The binder covered a broad surface of a bacterial DUF4178 domain-containing protein, spanning several strands and their connecting loops, where hydrophobic patches lay among charged side chains and exposed backbone. The starting miniprotein had 67 residues. Its first helix lay across the strands, a long loop led into the second helix, and a short loop led into the third.

Target sequence: MSKGNHHFIFQPGIWLGEGKVKLSISDEELRFFTRWNVKKEKKAVKIPGFQEIEIKGIPEKMCNYFSFYNFGDHDFKVKLENQNIGEVIGEGIIRKDTIAWEFRLNDIGFEGFEFYKLQEDGSYFMHAEYVTQDEYRTVIQGKIWKKSSS

Starting binder sequence: MSSSSFEKISKKKRKEYKKLGFSGRTDKTKKSEKQYSKEEIKELLRIVIKKYGSFALPVFQRYVEEL

Predicted complex (target, then binder):
Amino acid sequence: MSKGNHHFIFQPGIWLGEGKVKLSISDEELRFFTRWNVKKEKKAVKIPGFQEIEIKGIPEKMCNYFSFYNFGDHDFKVKLENQNIGEVIGEGIIRKDTIAWEFRLNDIGFEGFEFYKLQEDGSYFMHAEYVTQDEYRTVIQGKIWKKSSS
Amino acid sequence: MSSSSFEKISKKKRKEYKKLGFSGRTDKTKKSEKQYSKEEIKELLRIVIKKYGSFALPVFQRYVEEL
């Protein structure tokens, strides 16, 4: 019996989102939009997740390539990769109303976490923080919801 | 103001994060002596996104500090 199968990374389809980014080097907030595309194949042991992020006013989009794998009852591994830079591997946790993962300090130069809390309406409140070794912090807060008729 | 509310929510979420059993997360946040405008941030982000792609937001402020 799989625990937490209801979470968005296990559901094939499109999730849309929006929120705010706060950087410790500025008093200004940035708005972002995001789109997750989850492609879970039947009986797959590894789940690819593709996340696009658009910062309002910046034409370049960030494309996050995730792999979620090694699922236990309450945990998993996550990989985030970039073709030109490399990859980081992190640890994930599964709970009834929460799915989250962290990356520890790595050679790319950050540590951080992403926390997704399921809401009564089926959307998620998301909160992420990333910290450089010099303690500059990026805080990201938003909401994601499943695209209807997907 | 929105900045104070944002920090309170952030501290609360870090406590929840630690209760989940994650470790190694620092609670310290360094404020830059130079405060960047929104337009300066956007221009620097364009450069960093082209260079770092998916890692841009996690490393952005380190890259700016090295300039």

All structures and binding effects here were computed, and would need experiments to confirm them. Each design added mutations to the parent, meaning the best binder up to that point, and was compared with it.

## Design 1: Y17F, P58K, Y63F

With Y17F, P58K and Y63F, predicted binding was about the same as for the starting binder. In the first helix, F17 still lay against target E102 and F113 but lacked the tyrosine's hydrogen bond to E102. In the short loop, K58 kept the proline's contacts with target F110 and Y130 and also reached L80, plausibly using its long aliphatic stem. Position 63, in the third helix, made no lasting contact with either side chain. The parent was kept.

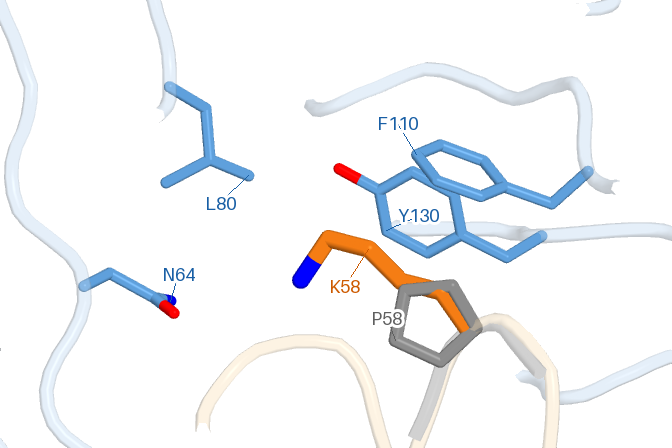
P58K with target N64, L80, F110 and Y130; in all close-ups the old side chain is gray, the new one orange and the target's residues blue. Only one of the repeated predictions is pictured each time, with dashes for its possible hydrogen bonds; the text counts only contacts that most of the models share.

## Design 2: F6Y, K34H, Q61N

F6Y, K34H and Q61N together made little difference to predicted binding. Y6, in the first helix, stayed against target K22 and V139 but left Q141. Position 34, in the long loop, only grazed target I25 before and after. In the third helix, the shorter N61 kept hydrogen bonds to target T138 and the backbone of I25 and R137, but no longer reached L23 or S24. None was carried forward.

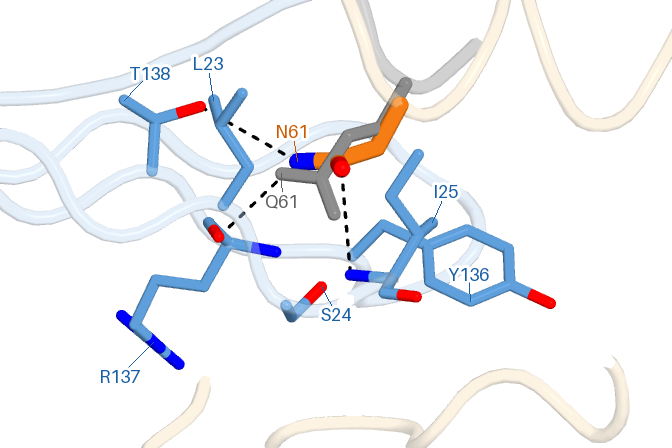
Q61N with target L23, S24, I25, Y136, R137 and T138.

## Design 3: L45G, R46K, S54D

The design carrying L45G, R46K and S54D was predicted to bind far worse, and was dropped. It could not be placed reliably on the target, so its contacts were unknown. In the parent, L45 and R46 of the second helix had met target I58 and formed a salt bridge with E60, respectively, while S54 in the short loop touched target N64. Glycine removes a hydrophobic side chain and tends to destabilize helices, making L45G a plausible but unproven cause.

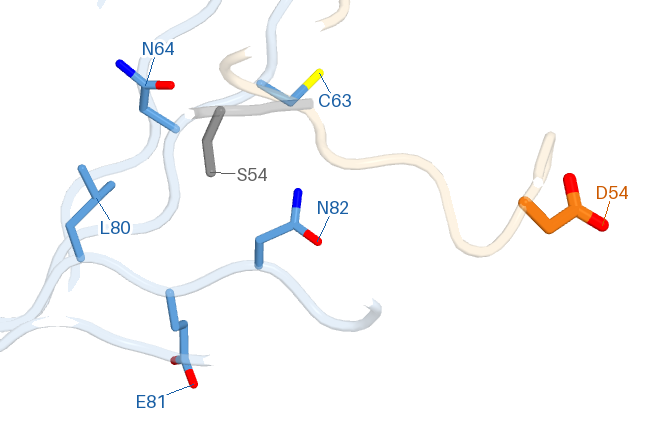
S54D, laid onto the parent's pose, with target C63, N64, L80, E81 and N82.

## Design 4: S10Q, K28E, Q61Y

Predicted binding held roughly level with S10Q, K28E and Q61Y. Q10, in the first helix, exchanged the serine's hydrogen bond to target E129 for contact with H127, E129 and V139. In the long loop, E28 kept a backbone hydrogen bond to target R137 but brought a like charge near E135. Y61 reached target T132 while giving up hydrogen bonds to S24 and I25. Gains and losses may have cancelled, and the parent stayed.

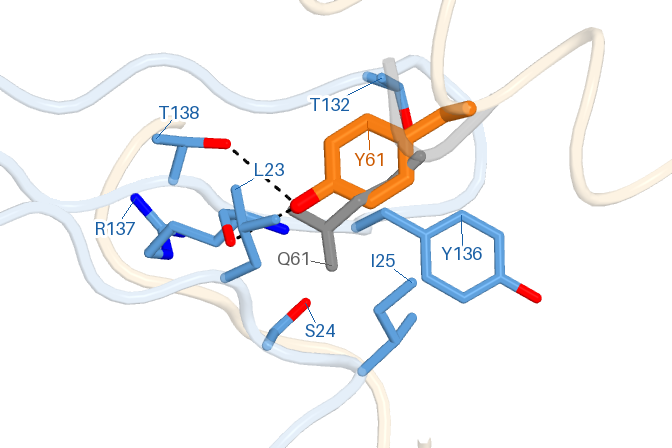
Q61Y with target L23, S24, I25, T132, Y136, R137 and T138.

## Design 5: Q61M

On its own, Q61M was predicted to bind about as well as the parent. Methionine remained against target I25 and Y136 but lost the glutamine's whole network of hydrogen bonds. That network therefore seemed less important than it looked, perhaps because burying a polar amide costs about as much as its bonds return. Q61 was retained.

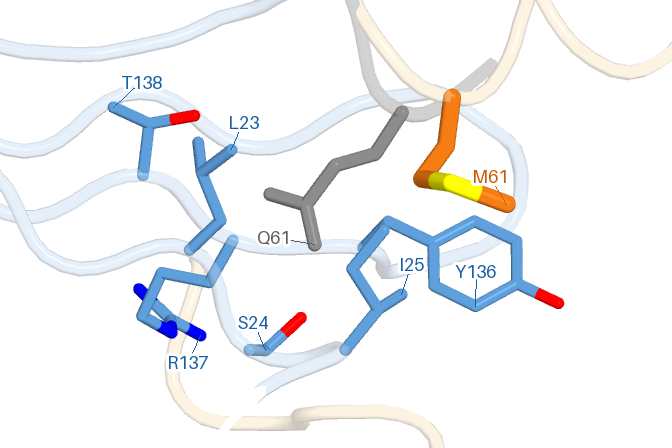
Q61M with target L23, S24, I25, Y136, R137 and T138.

## Design 6: K30A, F55H, E65L

K30A, F55H and E65L produced no clear change in predicted binding. A30, in the long loop, preserved the backbone pairing with target E135. In the short loop, F55 had filled a largely hydrophobic patch including target L80, I85, V88, I108 and F110, whereas H55 touched only I85. L65, in the third helix, stayed against target Y136 and removed a negative charge near D134, which may have offset that loss. The set was not adopted.

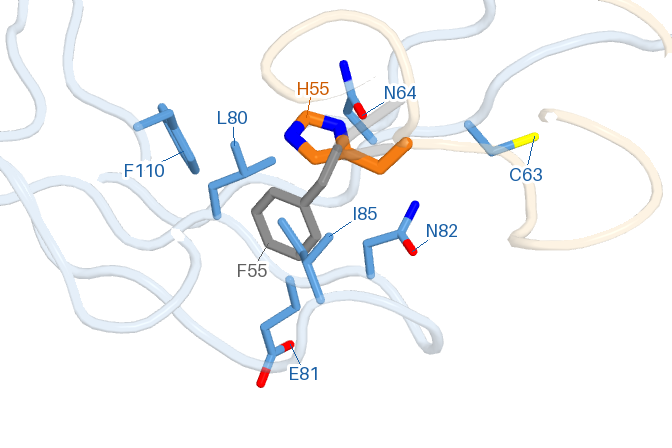
F55H with target C63, N64, L80, E81, N82, I85 and F110.

## Design 7: F6Y

F6Y alone was predicted to bind better, and this design became the parent. The ring still rested on target K22 and V139, while both it and binder I9 lost contact with Q141. A hydroxyl could suit this partly polar spot, but no new hydrogen bond appeared, so the contacts did not explain the gain. In design 2, the accompanying mutations may have masked it.

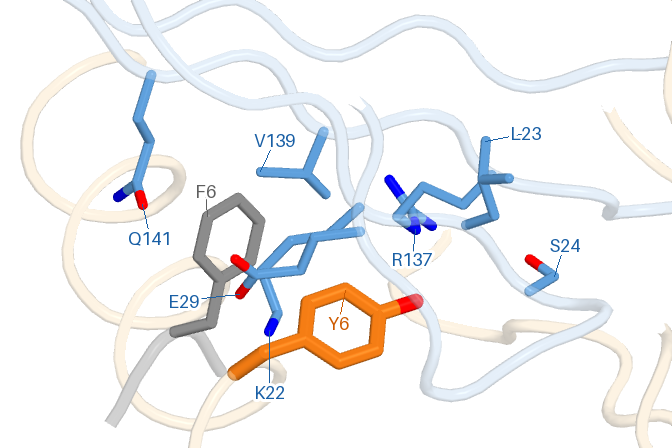
F6Y with target K22, L23, S24, E29, R137, V139 and Q141.

## Design 8: L57W, P58Y, Q61F

Combining L57W, P58Y and Q61F gave a design predicted to bind worse. In the short loop, W57 traded a backbone hydrogen bond to target T138 for extensive hydrophobic contact, including V21, L23, I53, I55 and I140. Y58 added a hydrogen bond to target N64, while F61 lost the glutamine's polar bonds. Binder R46 also lost its salt bridge to target E60. So many large rings close together may have crowded the interface, and the parent was kept.

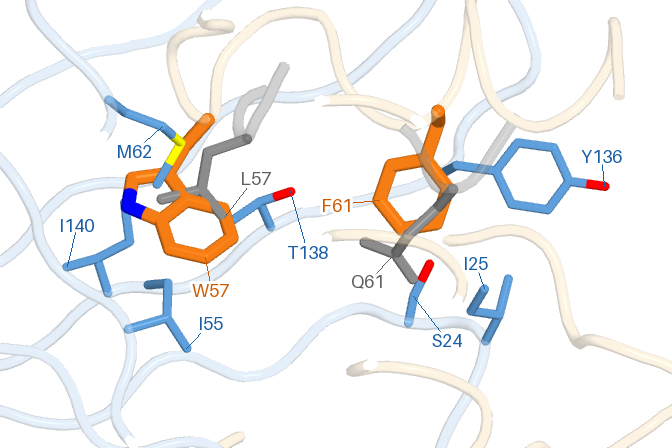
Q61F and L57W with target S24, I25, I55, M62, Y136, T138 and I140.

## Design 9: R25L, K31Y, F55L

Predicted binding was better with R25L, K31Y and F55L. In the long loop, R25 had only brushed target E111, whereas L25 settled against E111, G112, F113, E129 and V131. Y31 met target S24, where the lysine had had no regular partner, and the backbones of binder K30 and S32 gained hydrogen bonds to S24. The smaller L55 kept target L80, N82, I108 and F110. A better-seated long loop was a plausible reason, though no mutation was tested separately. All three were carried forward.

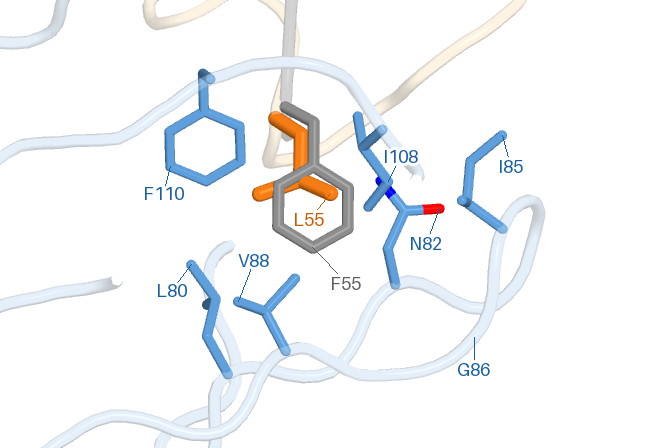
F55L with target L80, N82, I85, G86, V88, I108 and F110.

## Design 10: S32P

S32P left predicted binding essentially unchanged. Proline has no backbone NH, and this long-loop position lost its backbone hydrogen bond with target S24. In exchange, the ring touched target Y136 as well as I25, and binder Y36 paired with the backbone of target I25. The trade appeared even, and the parent stayed.

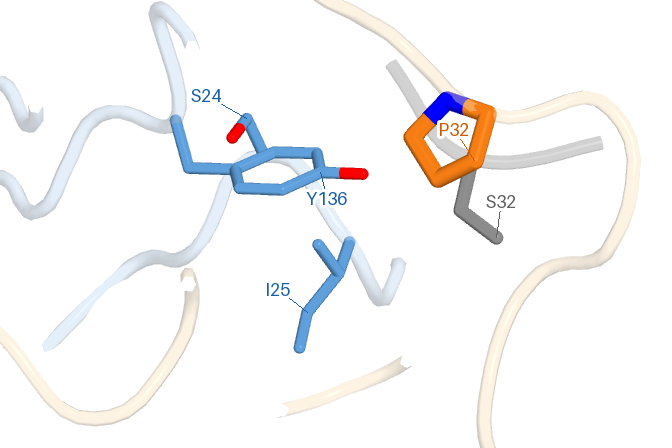
S32P with target S24, I25 and Y136.

## Design 11: S5E, Y17L, S32P

The combination of S5E, Y17L and S32P was predicted to bind better, and became the parent. Position 5, in the first helix, had no persistent target contact either way. L17 gave up the hydrogen bond to target E102 and lay against F113 and F115, an aromatic patch that should suit leucine. P32 again touched target I25 and Y136. Binder S3 and Y6 gained hydrogen bonds to target K22 and E29, respectively. Since S32P alone had been neutral, the first-helix mutations probably contributed, but their shares were unresolved.

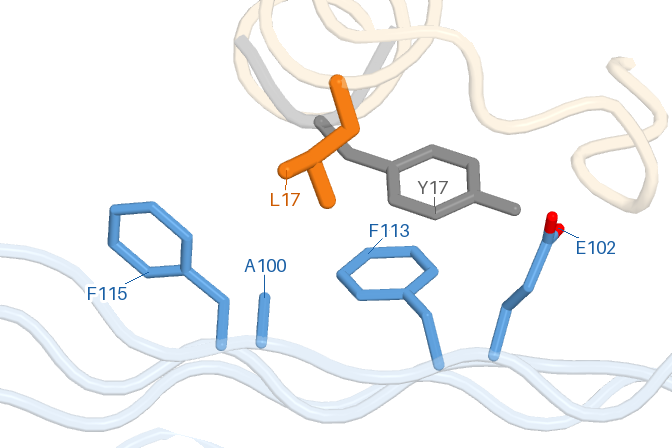
Y17L with target A100, E102, F113 and F115.

## Design 12: G24L, T29N, R62K

G24L, T29N and R62K led to far worse predicted binding. In the long loop, L24 lost the glycine's backbone hydrogen bond to target E102, and N29 lost the threonine's bond to target R137. In the third helix, R62 had bonded to the backbone of target I108 and touched G109 and T132, but the shorter K62 scarcely reached I108. Each mutation removed a polar anchor, so none could be singled out. All were discarded.

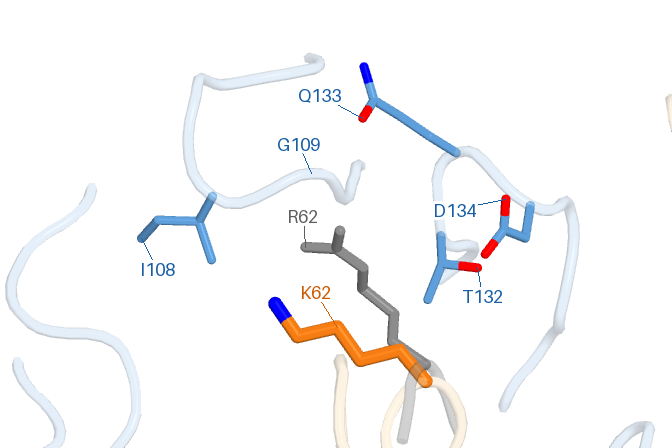
R62K with target I108, G109, T132, Q133 and D134.

## Design 13: K30N

With K30N alone, the binder was predicted to bind much as before. Asparagine preserved the backbone hydrogen bonds to target S24 and E135 and added a bond to the backbone of D134. As with alanine in design 6, this suggested that the position worked mainly through its main chain. The lysine was kept.

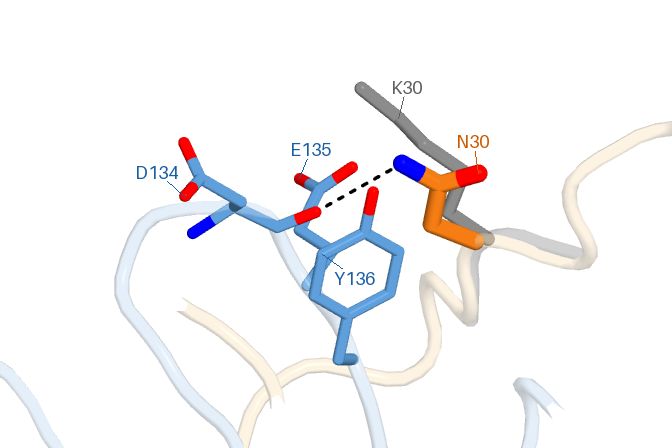
K30N with target D134, E135 and Y136.

## Design 14: I9T

The single mutation I9T was predicted to make binding worse, and was not kept. Both side chains, in the first helix, made only glancing contact with target H127 and Q141, so direct contacts explained little. Threonine is less hydrophobic and less favorable in helices, and might have loosened this end of the binder, where S3 lost its hydrogen bond to target K22.

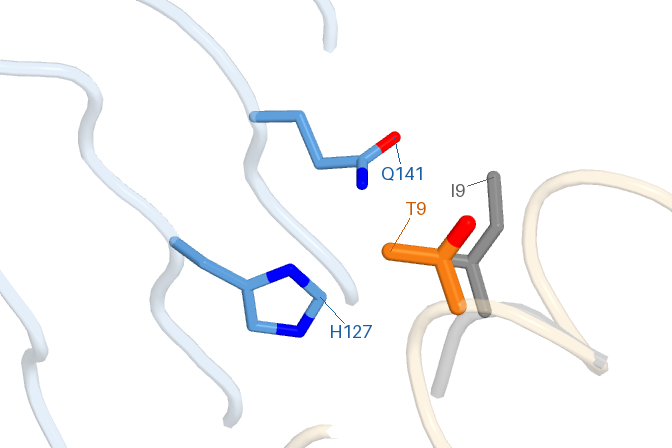
I9T with target H127 and Q141.

## Design 15: S3A, T26I, K28Q

For S3A, T26I and K28Q, the prediction was worse binding. A3, at the start of the first helix, lacked the hydroxyl that had bonded to target K22. In the long loop, I26 and Q28 kept their predecessors' contacts, including backbone bonds to target R137, and I26 added one to E111. Elsewhere, binder S23 lost its hydrogen bond to target R104, and binder R46 its salt bridge to E60. These polar losses may have outweighed the gain, and the parent stood.

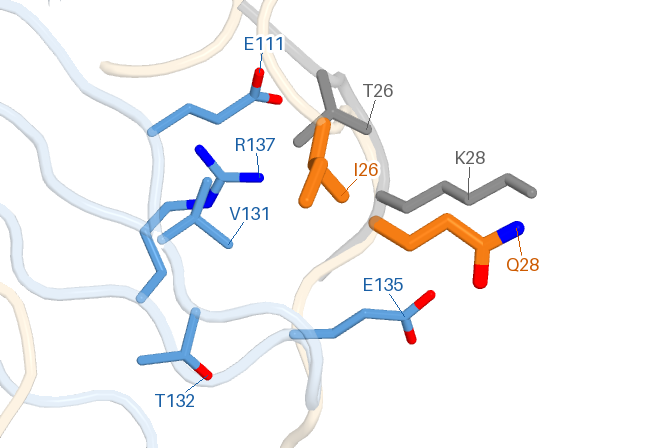
T26I and K28Q with target E111, V131, T132, E135 and R137.

## Design 16: S10A, G24F, K30N

A design with S10A, G24F and K30N was predicted to bind worse and was set aside. A10 could not form the serine's hydrogen bond to target E129. F24 lost the backbone bond to target E102 and found no stable contact. N30 behaved as in design 13, where it was neutral, pointing to the other mutations. Both replacements of G24 lost the same bond, suggesting that the loop needed glycine's small size or flexibility there.

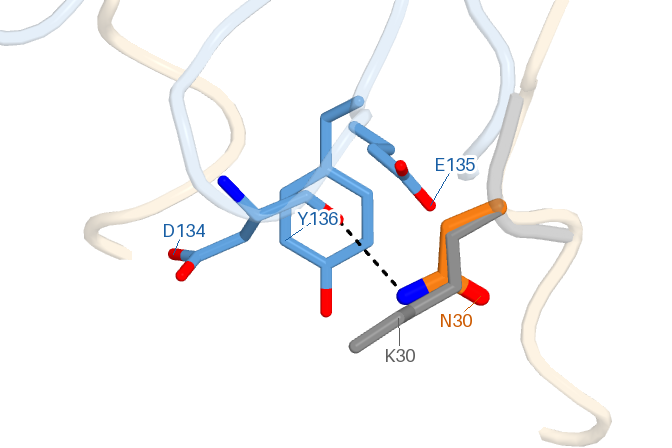
K30N with target D134, E135 and Y136.

## Design 17: S3G, L17K, K34L

S3G, L17K and K34L were together predicted to bind far worse, and the parent was retained. G3 lost the hydrogen bond to target K22, and L34 lost the lysine's faint contact with target I25. K17 stayed against target F113 and F115 and formed a salt bridge with E102. Placing a charge on that aromatic patch may have cost more than the bridge returned, and glycine may have frayed the helix, but these effects were not separated.

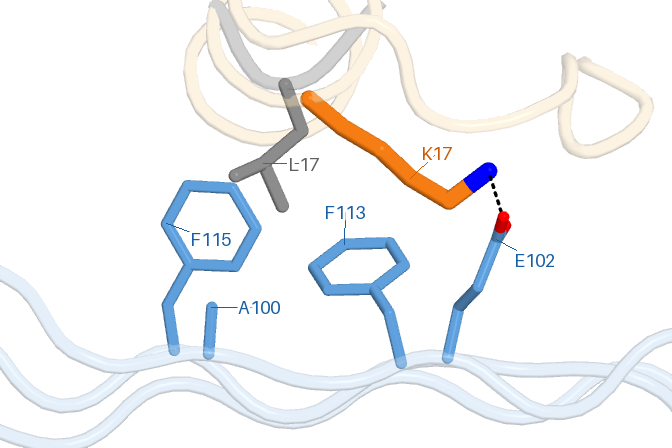
L17K with target A100, E102, F113 and F115.

## The final design

Design 11 was the best overall. It carried S5E, F6Y, Y17L, R25L, K31Y, S32P and F55L, had a confidently modelled interface, and was predicted to bind far better than the starting binder.

Final sequence: MSSSEYEKISKKKRKELKKLGFSGLTDKTKYPEKQYSKEEIKELLRIVIKKYGSLALPVFQRYVEEL

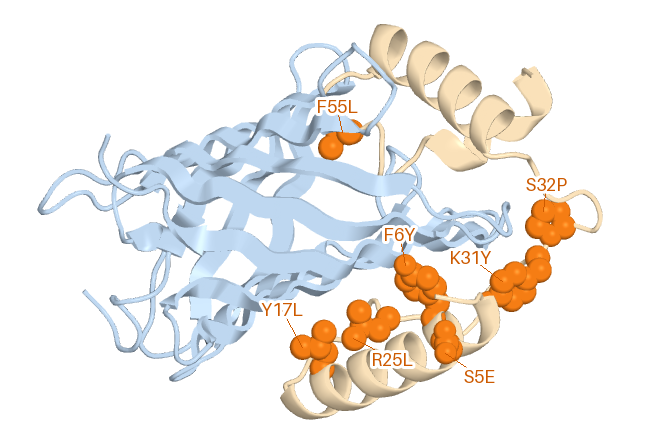
The whole final complex, with the target pale blue, the binder pale orange and the side chains that differ from the start as orange spheres.

## What the target wants

The predictions favored hydrophobic side chains at binder positions 17, 22 and 25, around target F113, and at 55, near target L80 and I85. Binder I41, L45, I49 and L57 covered the surface formed by target L23, I25, I58 and M62. Tyrosine at binder position 6 was the only substitution that improved predicted binding by itself, and isoleucine was preferred to threonine at 9.

Polar anchors accompanied this packing: binder S3 to target K22, S10 to E129, the G24 backbone to E102, T29 to R137, R46 to E60 and R62 to the I108 backbone. The predictions favored keeping them, although the evidence came mostly from combined mutations, and S10 gave way to glutamine without a net penalty. Binder positions 30 and 61 tolerated varied side chains.

Changes to avoid, again inferred from combinations, were bulk at binder position 24, glycine within helices, lysine at 17, and large rings at 57, 58 and 61 together. Added contacts or a new salt bridge did not by themselves ensure better predicted binding.